Target, a DUF5043 domain-containing protein from an uncultured Alistipes species: NRNVEPQPHTDMKRLVILCGLLLAVAGYGQTPDPVTNYYAKDGTVSATDGTVYCIDGADSPTITICNAENRYTAADASSSLYYKDGRRLETLEEYGRVDGAVADQEAFTRIFRDMFTDEQIVALRNLRLPLAVGCAVNPEDGVQLEVSFVIGNYPELTSLSPDFYRTLEKRLKEEVRWNVNDFAKQLKYMFGLTVLNFRKLPLTSELHQIKPGLGRNDRNLNQGEDVGSFH

Starting binder, a nanobody: QVQLQESGGGLVQAGGSLRLSCAASGRTISKYSVGWYRQAPGKERELVATIRRFGITRYADSVRGRFTIARDNAKNTVYLQMNSLNPEDTAVYYCNAARRDIATFVAEEYWGQGTQVTVSS

Folding the sequences together gives this model.
């Protein structure tokens, strides 16, 4: 009683028939290896270089993966900001004055294009809010002091080892810079949050098709993300 | 909401010890980062020690090796054991409990009223 369009048409019906035959002949329904979930339990996991990550939310729709050395971006960390002289920001008006953005969106985008295959990016495009990056930023030089990840609890992301997130963390800290406003420069640090929109991440295969002469207005590569402030 | 009550402060001779307690009520603080801060007269408030989930602790360099932070989730209480005290440790000590949920953008932070520690020479 489903209105299944037959347009790849009879593909669904043929796939069901082929799935029955494949199970009989090719072992359909048997996967070659089980998909590992590296983040199945709250607690800690380690990369091969000894870096320890805290895992929070393993049975929730989103999972936080946070370097155990991070002080500001952990799920259980304080949200307070401080002026360089040590006074704490107290009011909503003060927090509302903090602003910034990633300085080079193409550098940011390139990290993710390098870290994921085209096939992985396509799969991630179909998921709701698959990946966000939280960071603490040094306002003086725009460097990301700390990086933490919030991933959707999807196999496409939970099957990536701690070494994957370690490499991603290192690249983000080394290669990404922020431009921050004058108010933020009065602070010891500020927070940033980037929610990745994989539908706007060009595939490596698509780069050969980029048309010359288009004006550069790519500040929107992370459209739909809350970038550069916690308000 | 969460209310934090510090206790255990007082006057102590240099070289002595004190244990501060931060008792929480209203909600369990097992998932919060809990920290001790101190403020001496005329100085800025500074972090002393924090304890996070999974036993992760951090200490200011000036107190490392002398102070120990510990959490007792059954009593909903965090302790700061302060040994080998010197006059530079004199300050009001404040307990802080904080949690941020970046998926919901909700931030929670609570402070106690403070407890005085005075170290005489």
């Amino acid at each position: 009683n489903r209105n299944v369009e037959p347009q790849p048409h009879t593909d669904m019906k043929r796939l069901v028939i082929l799935c029955g035959l494949l199970l009989a002949v090719a072992g359909y329904g048997q996967t070659p290896d089980p998909v590992t979930n590296y983040y199945a339990k709250d607690g800690t996991v380690s990369a091969t270089d000894g870096t320890v990550y805290c895992i929070d939310g393993a049975d929730s729709p989103t999972i936080t993966i946070c370097n155990a050395e991070n002080r500001y971006t952990a799920a259980d960390a304080s949200s307070s900001l401080y002026y360089k002289d040590g006074r704490r920001l107290e009011t909503l008006e003060e927090y509302g004055r903090v602003d910034g953005a990633v300085a080079d969106q193409e550098a940011f985008t390139r990290i993710f294009r390098d870290m994921f295959t085209d096939e992985q990016i396509v799969a991630l495009r179909n998921l709701r809010l698959p990946l966000a990056v939280g960071c603490a930023v040094n306002p003086e030089d725009g460097v990301q002091l700390e990086v933490s990840f919030v991933i959707g609890n999807y196999p496409e992301l939970t099957s990536l080892s701690p070494d994957f997130y370690r490499t991603l963390e290192k690249r983000l800290k080394e290669e990404v810079r922020w431009n921050v406003n004058d108010f933020a420069k009065q602070l010891k640090y500020m927070f940033g949050l980037t929610v990745l929109n994989f539908r706007k991440l060009p595939l490596t295969s698509e780069l050969h098709q980029i048309k010359p002469g288009l004006g550069r207005n790519d500040r929107n590569l992370n459209q739909g993300e809350d970038v550069g402030s916690f308000h | 909401q969460v209310q934090l009550q510090e206790s255990g402060g007082g006057l102590v001779q240099a070289g002595g010890s004190l244990r501060l307690s931060c008792a929480a009520s209203g909600r369990t603080i097992s998932k919060y980062s809990v920290g001790w801060y101190r403020q001496a007269p005329g100085k800025e408030r500074e972090l002393v020690a924090t304890i996070r989930r999974f036993g992760i602790t951090r200490y200011a360099d000036s107190v490392r090796g002398r102070f120990t932070i510990a959490r007792d989730n059954a009593k909903n209480t965090v302790y700061l054991q302060m040994n080998s005290l010197n006059p530079e440790d004199t300050a009001v000590y404040y307990c802080n409990a904080a949690r941020r949920d970046i998926a919901t953008f909700v931030a929670e932070e609570y402070w106690g009223q403070g407890t005085q520690v005075t170290v005489s020479s």

The site combines strands, which carry hydrophobic target residues such as V150, F191 and L193, with loops, including a largely polar stretch from A68 to S80. Residues are numbered sequentially along each chain, without an antibody numbering scheme. All structures and outcomes here are computed, not measured. The starting design, which has no reliably predicted binding position, is our first running best.

## Variant 1: A103L

Does A103L, in the binder's CDR3 loop, damage binding to the target?

Result: It doesn't; predicted binding improves.

The alanine's contacts are unknown because the starting complex is so uncertain. With leucine, the model settles on a position in which this side chain rests against the target's V150. A larger hydrophobic group suits a valine neighbour and plausibly helps anchor the loop. A103L joins the running best.

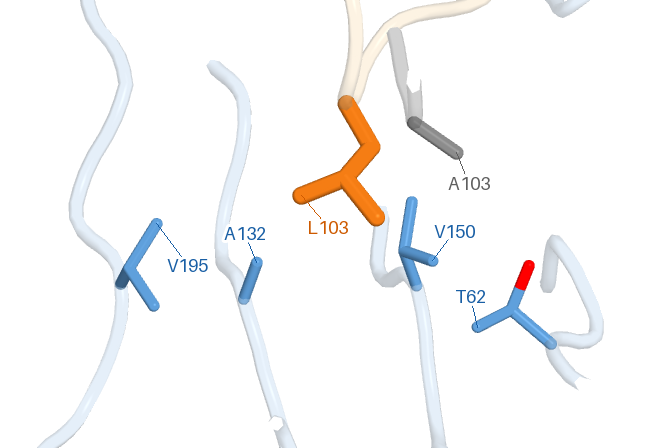
A103L near the target's A132, V150 and V195, with the old side chain gray, the new one orange and target residues blue. Throughout, dashed lines are the polar contacts of just the one model drawn; the text counts only contacts that most of the models share.

## Variant 2: F105L

Should we prioritize F105L, also in CDR3, when choosing binders to make?

Result: No; predicted binding falls.

Phenylalanine lies against the target's L193, F230 and H231. Leucine is still hydrophobic but lacks the broad, flat ring, which may be needed to cover this patch. The variant cannot be placed reliably, and F105 stays.

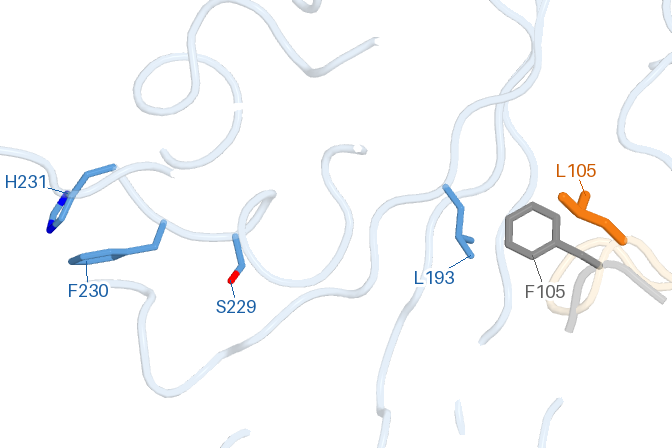
F105L beside the target's L193, F230 and H231.

## Variant 3: A98P

Does the A98P variant, changed near the start of CDR3, gain or lose affinity?

Result: It is predicted to lose affinity.

Alanine sits against the target's S78, whereas the proline variant has no dependable docked position. Proline restricts the backbone and removes its amide hydrogen, so it may distort the base of the loop. We keep A98.

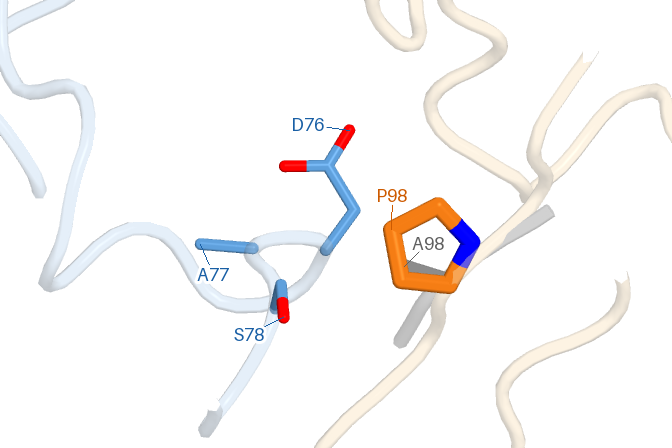
A98P near the target's D76, A77 and S78.

## Variant 4: R100Y

Does the R100Y variant, in CDR3, bind less well than the running best?

Result: Yes, far less well in the prediction.

Arginine hydrogen-bonds to the backbone of the target's Y72 and lies along A77, S79 and F191, while its own backbone bonds to that of the target's A75. Tyrosine probably cannot match this flexible reach and hydrogen-bonding tip. The modelled complex becomes uncertain, and R100 stays.

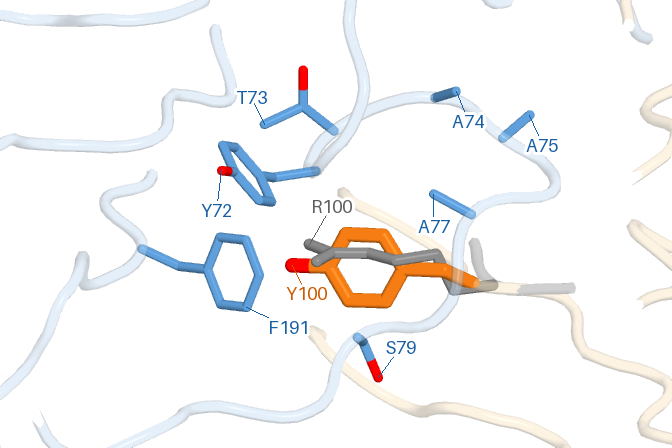
R100Y among the target's Y72, A75, A77, S79 and F191.

## Variant 5: R53H

Would the binder bind better or worse after R53H, in CDR2?

Result: Much worse, according to the model.

Arginine forms salt bridges with the target's D42 and D56, and a hydrogen bond involving the backbone links it to the target's D76. Histidine is shorter and mostly uncharged at neutral pH, so it is probably a poor partner for these acids. No reliable binding position emerges, and we keep R53.

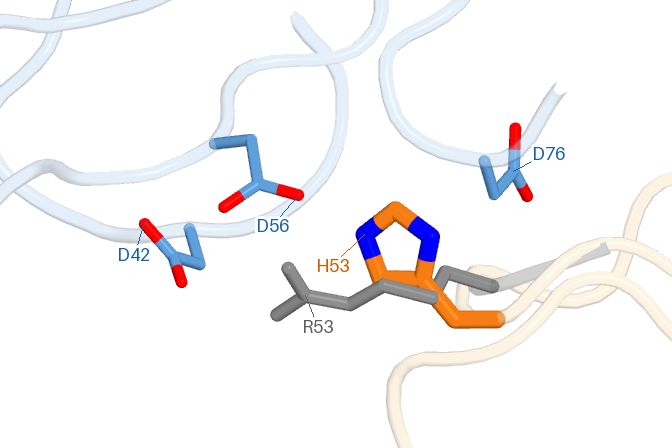
R53H, laid onto the earlier design's pose, with the target's D42, D56 and D76.

## Variant 6: K31T

Is K31T, in CDR1, harmful to binding?

Result: It is; predicted binding suffers badly.

Lysine only grazes the target's D76, yet with threonine the model can no longer place the binder with confidence. The contacts don't explain so large an effect. Lost positive charge near an acidic surface is one possibility, and a change in loop shape is another. K31 stays.

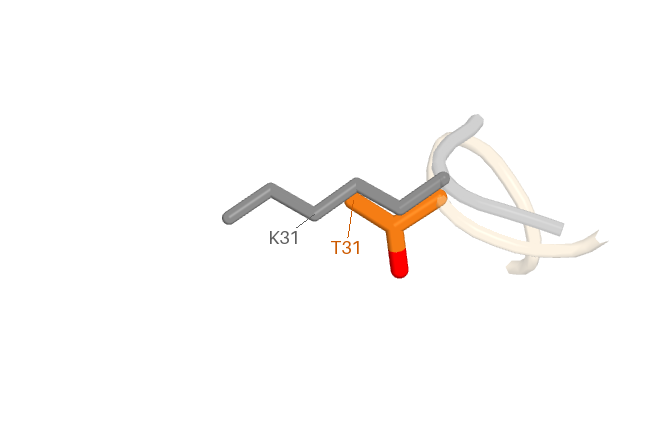
K31T, with no target residue close enough to be drawn.

## Variant 7: F105Y

Does F105Y, in CDR3, deserve priority?

Result: Not particularly; predicted binding is about the same.

Where phenylalanine meets the target's L193, F230 and H231, tyrosine rests on H231 alone. Since tyrosine is tolerated and leucine fares worse, the aromatic ring seems to matter more than the exact contacts. The running best retains F105.

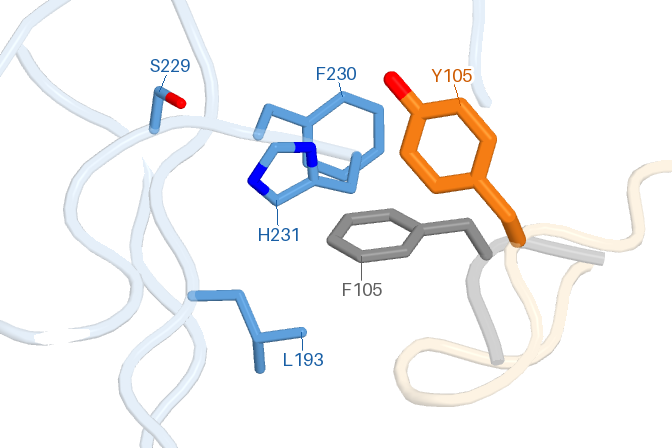
F105Y beside the target's L193, F230 and H231.

## Variant 8: S33N

Is affinity gained or lost with S33N, in CDR1?

Result: The model expects a loss.

Serine fits against the target's D76. Asparagine is also polar but bulkier, and may crowd this close approach. That is only an inference, as the variant's position on the target is unresolved. S33 stays for now.

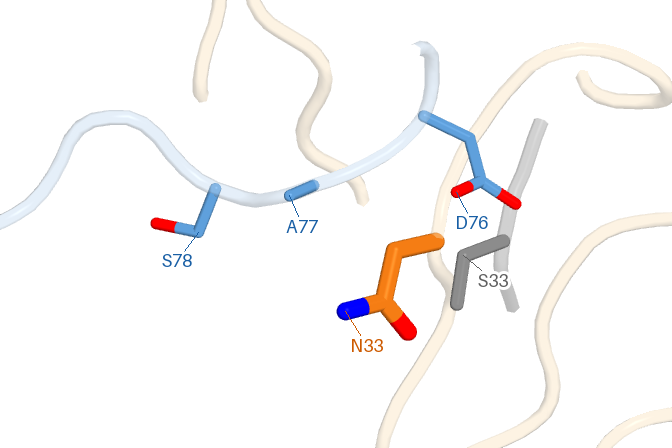
S33N near the target's D76, A77 and S78.

## Variant 9: R53S

Is the R53S variant, in CDR2, a weaker binder than the running best?

Result: Yes, it is predicted to be far weaker.

Serine has neither the length nor the charge to reproduce arginine's salt bridges with the target's D42 and D56, and the docking again becomes unreliable. Together with the histidine result, this suggests a need for a long, positive side chain. We keep R53.

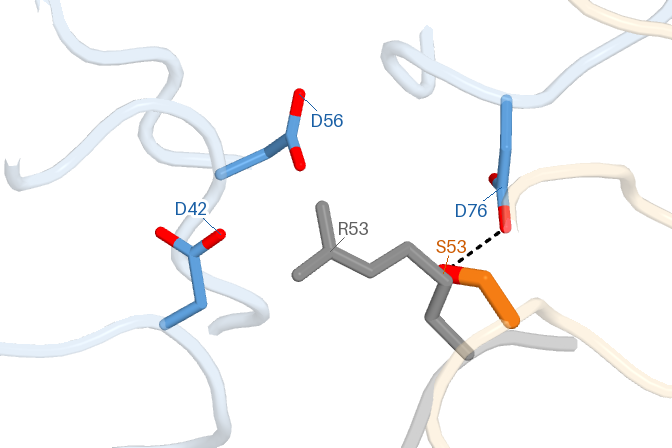
R53S with the target's D42, D56 and D76.

## Variant 10: A107L

Would binding be better or worse with A107L, in CDR3?

Result: Much better, in the prediction.

Alanine just brushes the target's S79, while leucine reaches far enough to press against S78. Other contacts shift too. The binder's R53 now nestles against the target's D42, and its F54 against T44. The binder's R100 trades packing on the target's S79 for a hydrogen bond to that residue's backbone.

The gain may therefore reflect better seating of the whole binder as well as the extra bulk. A107L is carried forward alongside A103L.

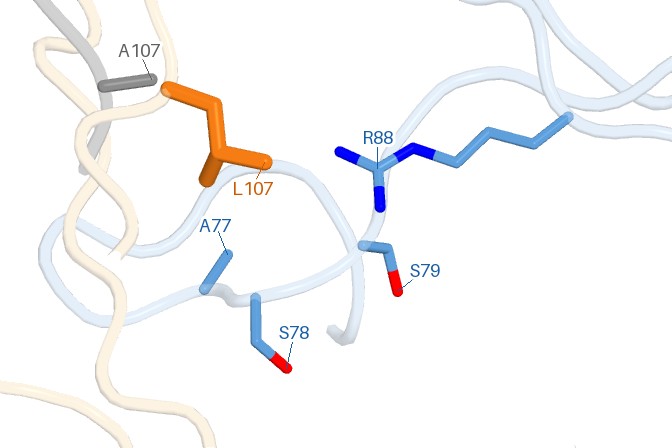
A107L near the target's S78, S79 and R88.

## Variant 11: S33G

Does S33G, in CDR1, weaken binding?

Result: It doesn't; modelled binding improves.

Serine leans on the target's D76, whereas glycine forms a hydrogen bond with it, backbone to backbone. Removing the side chain probably lets the chains draw closer, which also fits the poorer result with the larger asparagine. S33G joins the running best.

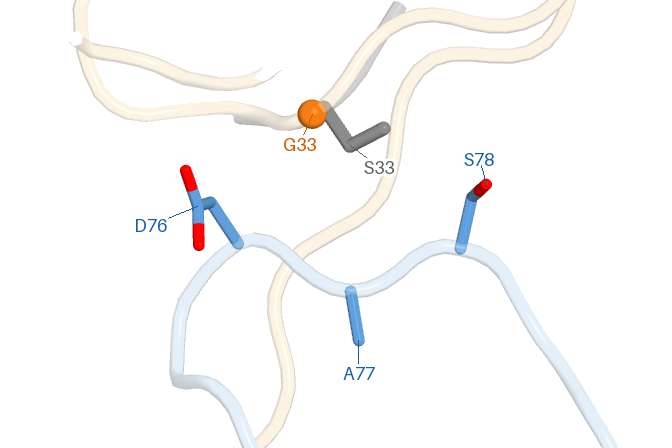
S33G near the target's D76, A77 and S78.

## Variant 12: F105L on the updated binder

With A107L and S33G now present, should we prioritize F105L in CDR3?

Result: No; binding is predicted to fall.

In this background, phenylalanine covers the target's G134, F191 and G192, while leucine makes only glancing contact with F191. The binder's I102 moves from the target's T73 and A74 to T64, and the binder's N96 gains a hydrogen bond to the target's S78. These new contacts apparently cannot make up for the missing ring, so F105 stays.

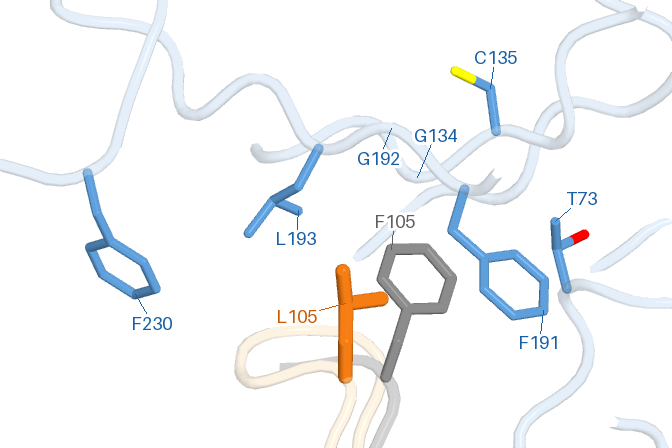
F105L near the target's G134, F191 and G192.

## Variant 13: F54I

Does the F54I variant, in CDR2, gain or lose affinity?

Result: It loses a great deal of predicted affinity.

Phenylalanine spreads over the target's D42, G43 and C54. Isoleucine keeps C54 and touches T44, but leaves D42 and G43. The binder's R53 also stops packing against the target's D42, and its R99 loses a salt bridge with the target's D56. The ring may thus help position nearby charged contacts. We keep F54.

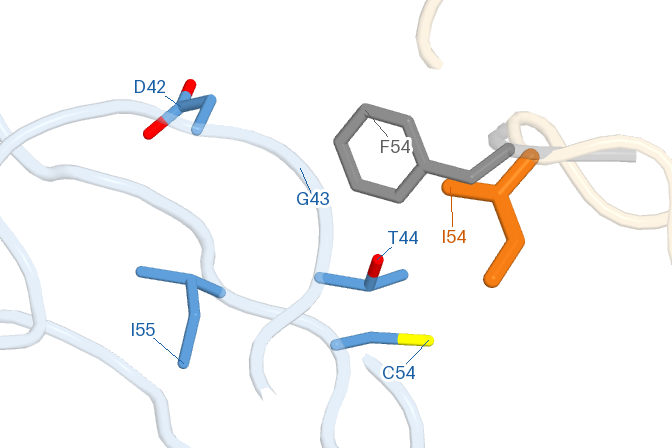
F54I beside the target's D42, G43, T44 and C54.

## Variant 14: R58Y

Does the R58Y variant, in CDR2, bind less well than the running best?

Result: No, it is expected to bind about as well.

Arginine hydrogen-bonds to the backbone of the target's E69 and lies against the target's R71, bringing like charges close together. Tyrosine keeps the packing but has neither that bond nor the repulsion, and the losses may cancel. R58 stays.

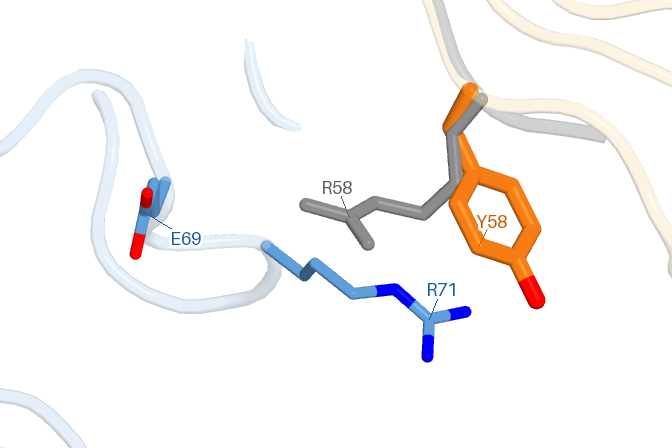
R58Y beside the target's E69 and R71.

## The final design

The best design overall carries S33G + A103L + A107L. It is predicted to bind far better than the start, with a confidently modelled interface.

Final sequence: QVQLQESGGGLVQAGGSLRLSCAASGRTISKYGVGWYRQAPGKERELVATIRRFGITRYADSVRGRFTIARDNAKNTVYLQMNSLNPEDTAVYYCNAARRDILTFVLEEYWGQGTQVTVSS

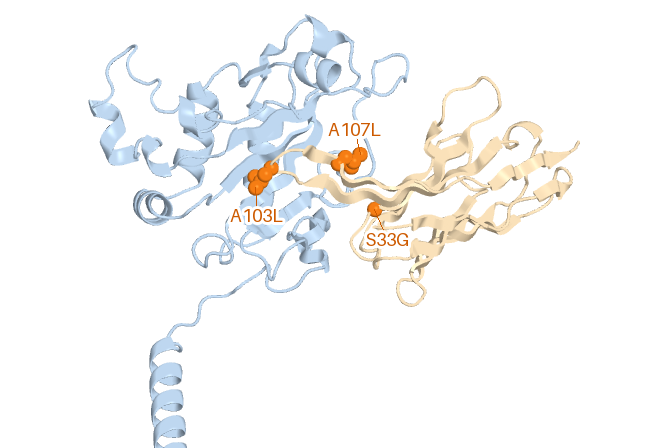
The final complex, with the target pale blue, the binder pale orange and side chains that differ from the start as orange spheres.

## What this target wants

The predictions favor positive charge facing the target's acids. The binder's R53 pairs with the target's D42 and D56, supported by the untested binder residues R99, at D56, and R52, at D76. The binder's R100 holds the target's loop around A75 and S79. K31 also seems worth keeping, though the reason is unclear.

They also favor hydrophobic bulk in the right shapes: aromatic rings at binder positions 54 and 105, and leucine at 103, against the target's L129 and V150. Leucine beats alanine at binder position 107 too, although its contact with the target's S78 is not evident in the final model. Binder position 33 does best with glycine, whose backbone meets the target's D76, while position 58 accepts arginine or tyrosine.

On the binder, the predictions argue against giving up the arginines at 53 and 100, replacing the rings at 54 and 105 with branched aliphatic side chains, adding bulk at 33, or putting proline at 98.